User: The target is the tRNA-binding domain of the *Lactobacillus acidophilus* phenylalanine--tRNA ligase beta subunit.

Target: EEGLKKLVVGKVIDCEGVEGTHLHLTHVDVGEDEPLQIVCGAPNVAAGELVIVALHGARIAGNEKIKKGKIRGIESYGMICGLQEIGFSDSVVPEEFADGIYVFPEDADVKPGQDVY

Starting nanobody, numbered sequentially: EVQLVESGGGVVQPGGSLRLSCAASGFTFRRYYMYWYRQAAGIERELIAYIYNADDKDYVDSVKGRFTISRDNSENTMYLQMNSLRAEDTGLYYCARPVSPFFVDFDPGDDNLHWGQGTLVTVSS

Folding the sequences together gives this model.
Amino acid sequence: EEGLKKLVVGKVIDCEGVEGTHLHLTHVDVGEDEPLQIVCGAPNVAAGELVIVALHGARIAGNEKIKKGKIRGIESYGMICGLQEIGFSDSVVPEEFADGIYVFPEDADVKPGQDVY
Amino acid sequence: EVQLVESGGGVVQPGGSLRLSCAASGFTFRRYYMYWYRQAAGIERELIAYIYNADDKDYVDSVKGRFTISRDNSENTMYLQMNSLRAEDTGLYYCARPVSPFFVDFDPGDDNLHWGQGTLVTVSS
């Protein structure tokens, strides 16, 4: 129950590849004064997208707690989620998001920092 | 539930070879980076290799050229081929998976990894 509180809408401000990997370094507006640096391994992450962000201390599906991490020497202060990470089974996840993060439709009525649930 | 089961450990002479396997279940295997760690007695677990695919894998210097990491996504299994084994390779070998396919953390001290039970490799002269 408490883990669901730290899932927010974020807007990916910039997104650049990490050389030698399929990872991307992003900065995500989560409604705070400064964007959040997040390293993301999803194939469909891109600047301009509205996404689901698990903040530090959030718990995702499987009761996994999100903590600050260090990926290839780069600090990451949250996680950009796919639908499976917020509890949806593979059988109900649309094909377009099965192997990646969830991206809100461009016309979705959501704002950075808004609670996802 | 996430399960990782290592196998293939054993006793081998220096210069010998072993092939370790990590059978995975309870998650969509192909989505995840997979890791091999090892732990010698009295020492922290250390990352020795990781793999996402054939073009995104790497090794620590001490095993480069001797160990080969691979995976078979159709069998939900990761492998570690260990050649030219040395006494210092003795230890408990673990496979591991990050908490998310998109959050790739290599630090063994974090709660961001799921671990197998380990398989023992003993290299004795």
């Amino acid at each position: 129950e408490e883990g669901l509180k730290k899932l927010v809408v974020g807007k990916v401000i910039d997104c650049e590849g990490v050389e030698g990997t399929h990872l991307h370094l992003t900065h995500v507006d989560v409604g705070e004064d400064e964007p959040l640096q997040i390293v993301c391994g999803a194939p469909n992450v891109a600047a301009g997208e509205l996404v689901i962000v698990a903040l530090h201390g959030a718990r995702i599906a499987g009761n996994e707690k999100i903590k600050k991490g260090k990926i290839r020497g780069i600090e990451s202060y949250g996680m950009i989620c796919g639908l499976q990470e917020i509890g949806f089974s593979d059988s109900v996840v649309p094909e377009e998001f099965a192997d990646g993060i969830y991206v809100f439709p461009e016309d979705a009525d959501v704002k950075p920092g808004q609670d996802v649930y | 539930e996430v399960q990782l089961v290592e196998s293939g450990g054993g006793v081998v002479q220096p210069g010998g070879s072993l092939r370790l396997s990590c059978a995975a279940s309870g998650f969509t295997f192909r989505r995840y980076y997979m890791y091999w760690y090892r732990q010698a007695a009295g020492i922290e677990r250390e990352l020795i290799a990781y793999i996402y695919n054939a073009d995104d894998k790497d090794y620590v210097d001490s095993v480069k050229g001797r160990f080969t990491i691979s995976r078979d996504n159709s069998e939900n299994t990761m492998y570690l081929q260990m050649n030219s084994l040395r006494a210092e390779d003795t230890g408990l070998y673990y496979c591991a998976r990050p908490v998310s396919p998109f959050f790739v953390d290599f630090d063994p001290g974090d709660d961001n990894l799921h671990w197998g039970q380990g398989t023992l490799v003993t290299v004795s002269s």

Model: All structures and effects here are computed, not measured, and reflect how a predicted interface is rated.

User: What do p.Val99Tyr and p.Phe102Tyr do in the binder's CDR3?

Model: The design probably ranks worse, so the start remains the current lead. Neither is placed reliably on the target, so contacts cannot say why.

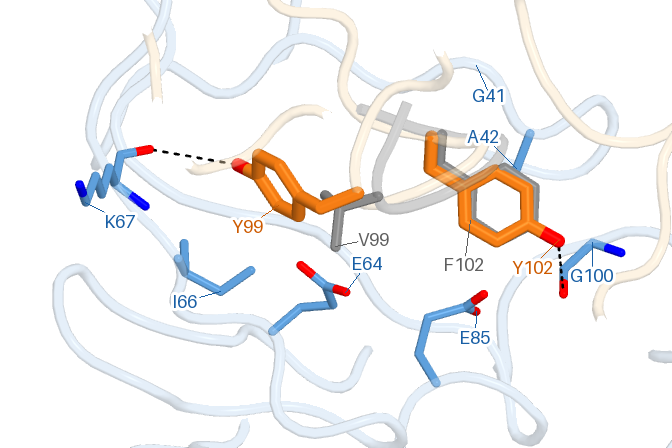
Binder p.Val99Tyr and p.Phe102Tyr near target Gly41, Glu64 and Ile66, with old side chains gray, new ones orange and target residues blue. Each close-up shows one of several predicted models, with close polar atoms joined by dashes; the discussion ignores those that don't recur across predictions.

User: And p.Thr28Lys, p.Tyr32Arg and p.Tyr33Ser in CDR1, with p.Val99His?

Model: Predicted affinity falls. The binding mode is still too uncertain to interpret.

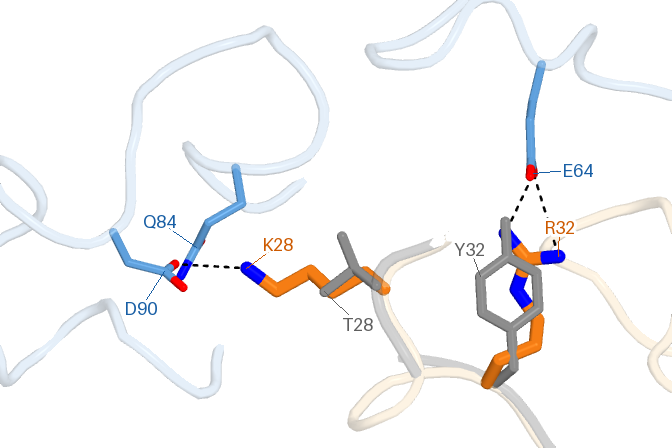
Binder p.Thr28Lys and p.Tyr32Arg with target Glu64, Gln84 and Asp90, the old binder overlaid on the new pose.

User: What about p.Asp56Glu in CDR2 and p.Phe106Asp in CDR3?

Model: The pair is predicted to be beneficial and gives the current lead. A credible pose emerges, with binder Glu56 touching target Thr21 and hydrogen-bonding to His22. Binder Asp106 pairs backbones with target Lys70 and engages Arg72 through a salt bridge and a hydrogen bond to its backbone. An acid plausibly suits this basic stretch, though either substitution could be responsible.

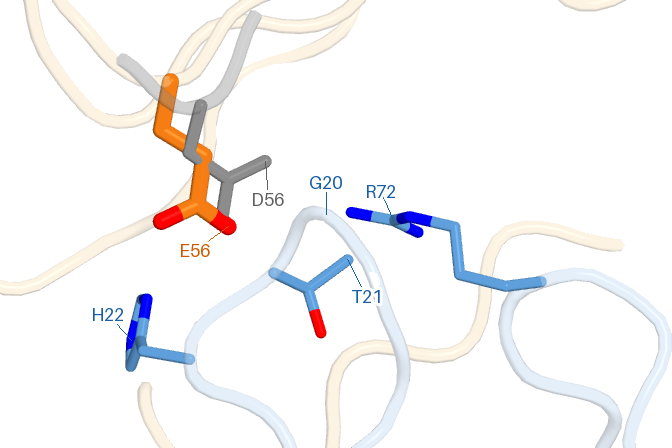
Binder p.Asp56Glu near target Thr21, His22 and Arg72.

User: How do p.Arg30Lys in CDR1 and p.Arg97Lys in CDR3 fare?

Model: They are predicted to be neutral and are not kept. Binder residue 30 loses its salt bridge to target Asp99, which therefore looks dispensable. Binder residue 97 makes no lasting contact either way.

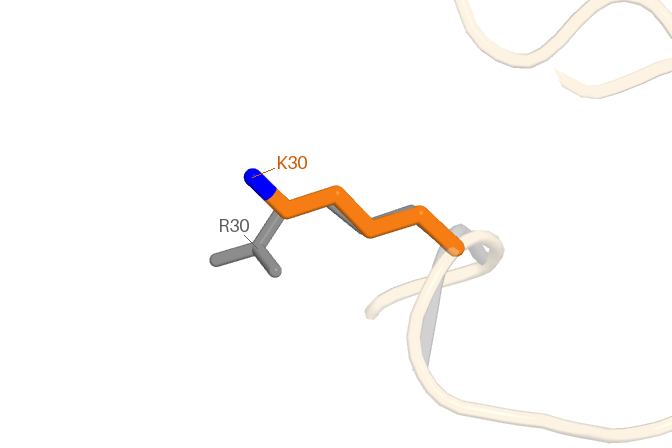
Binder p.Arg30Lys, the old binder overlaid on the new pose, with no target residue near enough to draw.

User: What of p.Asp105Thr and p.Asp110Glu in CDR3?

Model: Predicted affinity holds about level, and the current lead stands. Binder Thr105 preserves a hydrogen bond to the backbone of target Lys70. Binder Glu110 loses its own, perhaps offset by new bonds elsewhere.

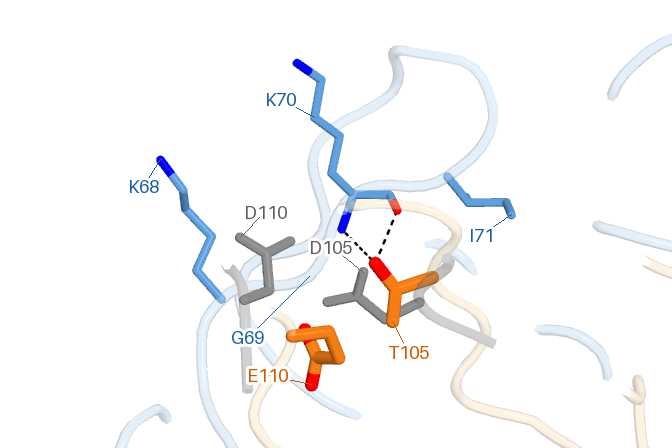
Binder p.Asp105Thr and p.Asp110Glu beside target Lys68 through Ile71.

User: And p.Pro101Glu with p.Phe102Tyr, in the same loop?

Model: This design ranks about the same and is set aside. Binder residue 101 only grazes target Glu85 in either form. Binder Tyr102 retains phenylalanine's backbone hydrogen bond with target Gly41 and its packing against Ala42 and Gly100, suggesting either ring fits.

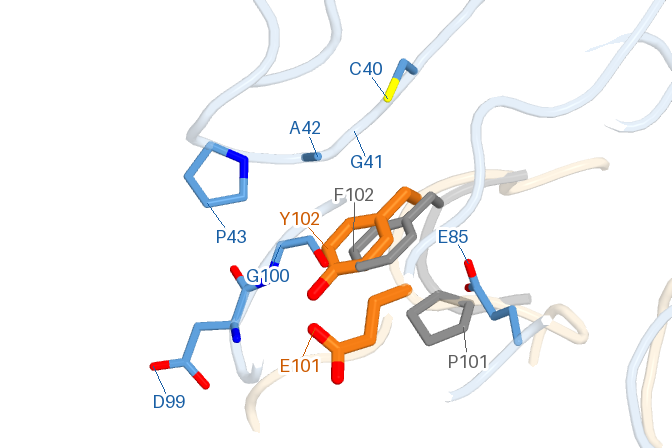
Binder p.Pro101Glu and p.Phe102Tyr near target Gly41, Ala42, Glu85 and Gly100.

User: What happens with p.Asp105Val and p.Leu113Lys in CDR3?

Model: Predicted affinity rises sharply, making this the current lead. Binder Val105 trades a hydrogen bond to target Lys70 for packing against Ile71, while binder Phe103 gains contact with target Ile66. Binder residue 113 has no steady partner before or after. Improved nonpolar packing is a likely explanation, although valine is not tested alone.

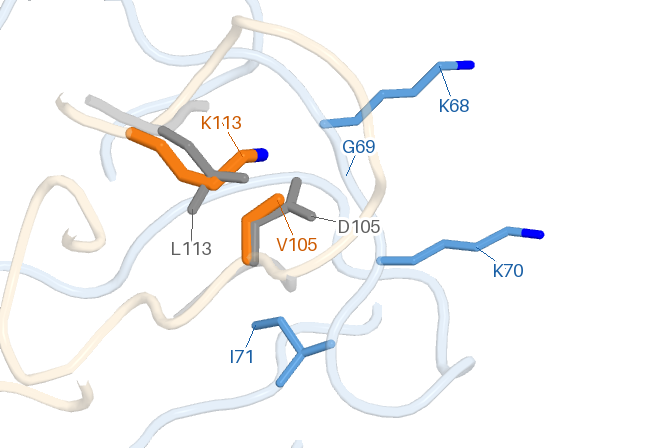
Binder p.Asp105Val and p.Leu113Lys with target Gly69, Lys70 and Ile71.

User: How about p.Asp106Phe and p.Asp111Glu, also in CDR3?

Model: The design ranks far worse. Binder Phe106 still pairs backbones with target Lys70, but loses packing on Ile71 and the hydrogen bond to Arg72's backbone. Binder Glu111 preserves the salt bridge to target Lys67, so suspicion falls on position 106.

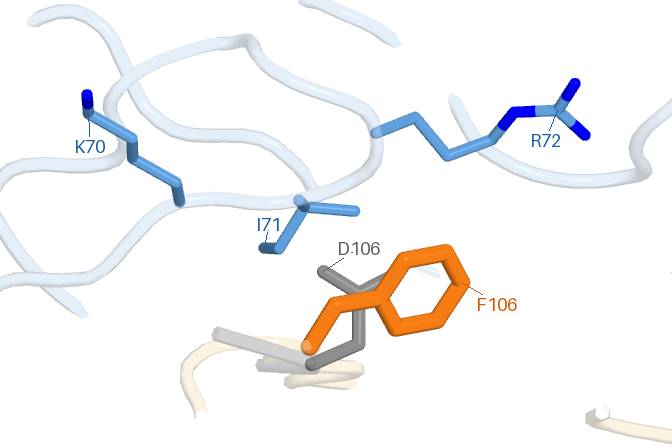
Binder p.Asp106Phe beside target Lys70, Ile71 and Arg72.

User: What about p.Tyr33Gln, p.Tyr52Leu, p.Phe102Tyr and p.Asp106Glu, spanning all three CDRs?

Model: Together they are predicted to be strongly deleterious. The pose shifts, and binder Gln33 loses tyrosine's packing against target His22 and Leu23, although binder Leu52 still touches that histidine. Binder residues 102 and 106 lose their backbone bonds to target Gly41 and Lys70. Glutamate may be too long at 106, but the blame cannot be separated.

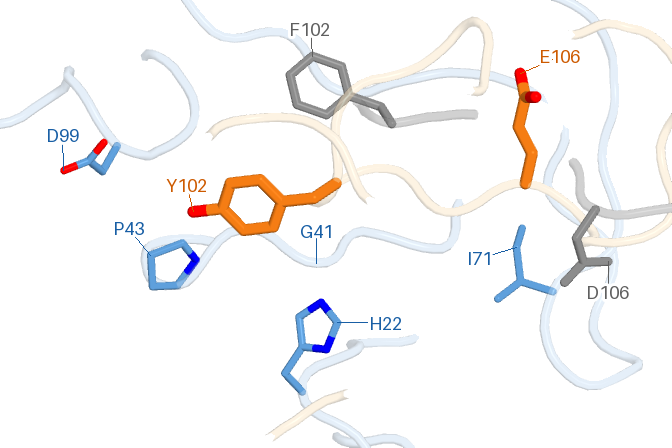
Binder p.Phe102Tyr and p.Asp106Glu near target His22, Gly41 and Ile71, the old binder overlaid on the new pose.

User: And p.Tyr52Gln in CDR2, with p.Val99Ile, p.Asp110Glu and p.His114Arg in CDR3?

Model: This ranks better and becomes the current lead. Binder Arg114 forms a salt bridge with target Glu64 where histidine made a hydrogen bond. Binder Ile99, like valine, rests against target Glu64 and Ile66. Binder Gln52 lets go of target His22, and binder residue 110 remains unengaged. The new charge pair may explain the gain, but is not isolated.

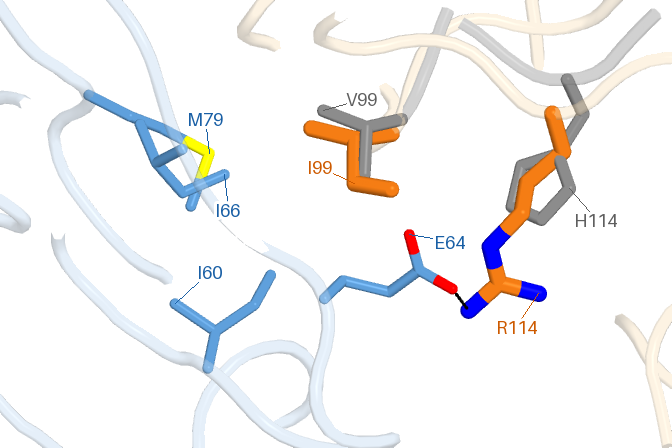
Binder p.Val99Ile and p.His114Arg near target Glu64 and Ile66.

User: What do p.Val105Thr and p.Asp106Phe do?

Model: Predicted affinity falls steeply, and no reliable pose remains. In the current lead, both binder residues lie against target Ile71, and the aspartate forms a salt bridge with target Arg72. Removing that charge while making its neighbor more polar plausibly undermines this patch.

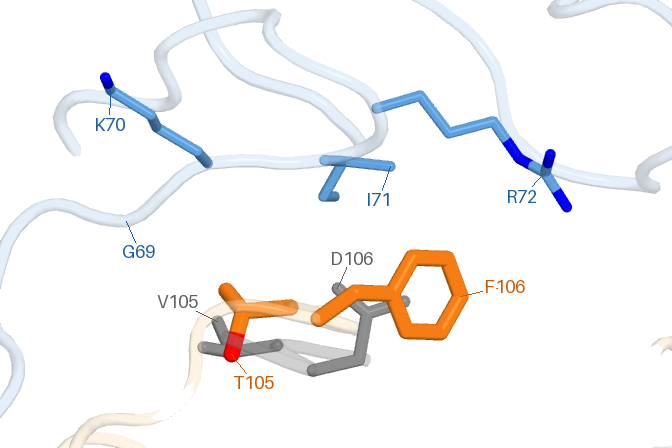
Binder p.Val105Thr and p.Asp106Phe with target Lys70, Ile71 and Arg72.

User: How do p.Asn53Ser in CDR2 and p.Asp111Glu compare?

Model: They are predicted to be neutral, leaving the current lead in place. Binder residue 53 has no stable contact, and either acid at 111 pairs with target Lys67. This tolerance further implicates binder Phe106 in the earlier loss alongside Glu111.

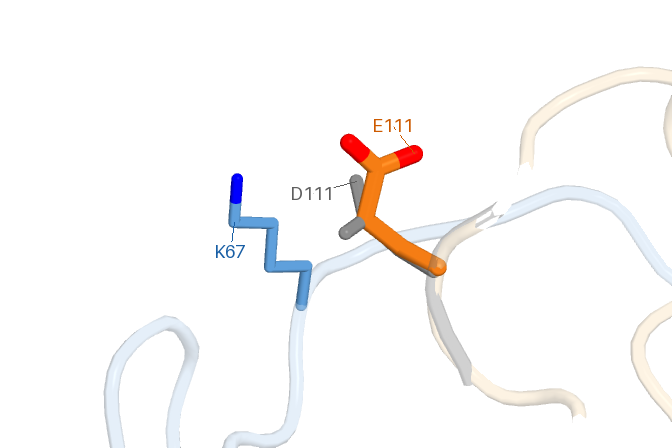
Binder p.Asp111Glu beside target Lys67.

User: What of p.Arg31Gly in CDR1, with p.Phe102Tyr, p.Asp111Glu and p.Arg114His?

Model: The design ranks far worse and cannot be placed with confidence. The binder gives up the arginines that lean on target Gln84 and pair with Glu64. Binder Tyr102, Glu111 and His114 each occur in well-defined poses, so Gly31 or the combination may be at fault.

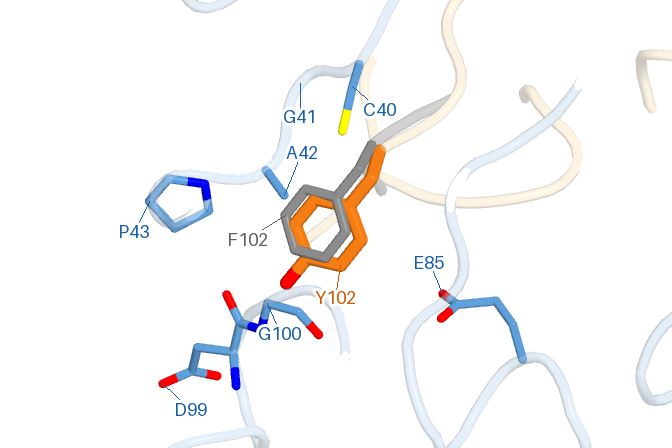
Binder p.Phe102Tyr with target Gly41, Ala42, Asp99 and Gly100.

User: And p.Ser100Ile with p.Phe103Gln in CDR3?

Model: A large fall in predicted affinity follows, and the pose moves. Binder residue 100 leaves target Glu85 for Met79. Binder Gln103 hydrogen-bonds to the backbone of target Val39 and Gly41 and still touches Ile71, but loses the ring's packing against Gly78 and Met79. Polar bonds may be a poor replacement here, or isoleucine's bulk may displace the loop.

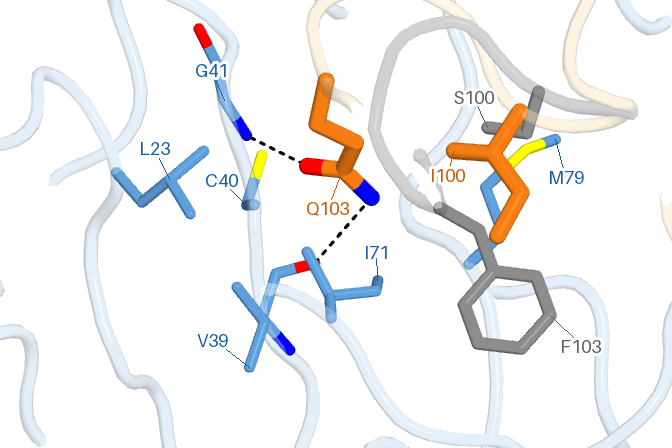
Binder p.Ser100Ile and p.Phe103Gln near target Val39, Gly41, Ile71 and Met79, the old binder overlaid on the new pose.

User: Which design is best overall, and what does this target want?

Model: The best combines p.Tyr52Gln, p.Asp56Glu, p.Val99Ile, p.Asp105Val, p.Phe106Asp, p.Asp110Glu, p.Leu113Lys and p.His114Arg. It ranks far better than the start, with a confidently predicted interface.

Its sequence: EVQLVESGGGVVQPGGSLRLSCAASGFTFRRYYMYWYRQAAGIERELIAYIQNADEKDYVDSVKGRFTISRDNSENTMYLQMNSLRAEDTGLYYCARPISPFFVVDDPGEDNKRWGQGTLVTVSS

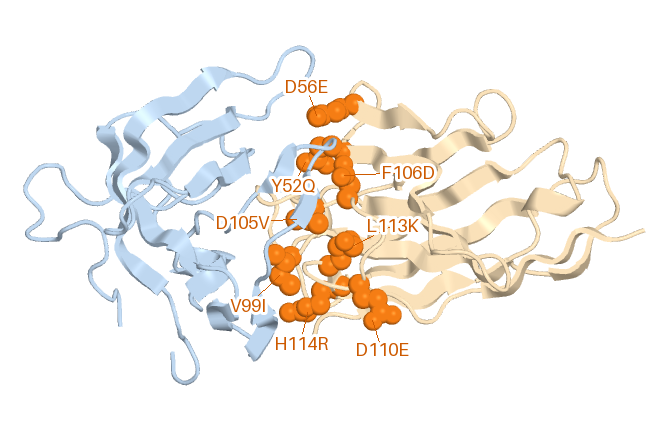
The final complex, with the target pale blue, the binder pale orange and substituted side chains as orange spheres.

The predictions favor an interface carried by CDR3, with a nonpolar center. Binder Ile99 covers target Ile66, an aromatic ring at binder 102 lies against target Gly41 and Ala42, and binder Phe103 and Val105 meet target Ile71.

Around this they favor complementary charges: binder Asp106 for target Arg72, either acid at binder 111 for target Lys67, and binder Arg114 for target Glu64. Binder Glu56 adds a hydrogen bond to target His22.

They argue against disturbing the backbone bonds to target Gly41 and Lys70, and against phenylalanine at binder 106. Binder Glu106, Gly31 and the Ile100–Gln103 pair also look risky, though each appears only alongside other substitutions.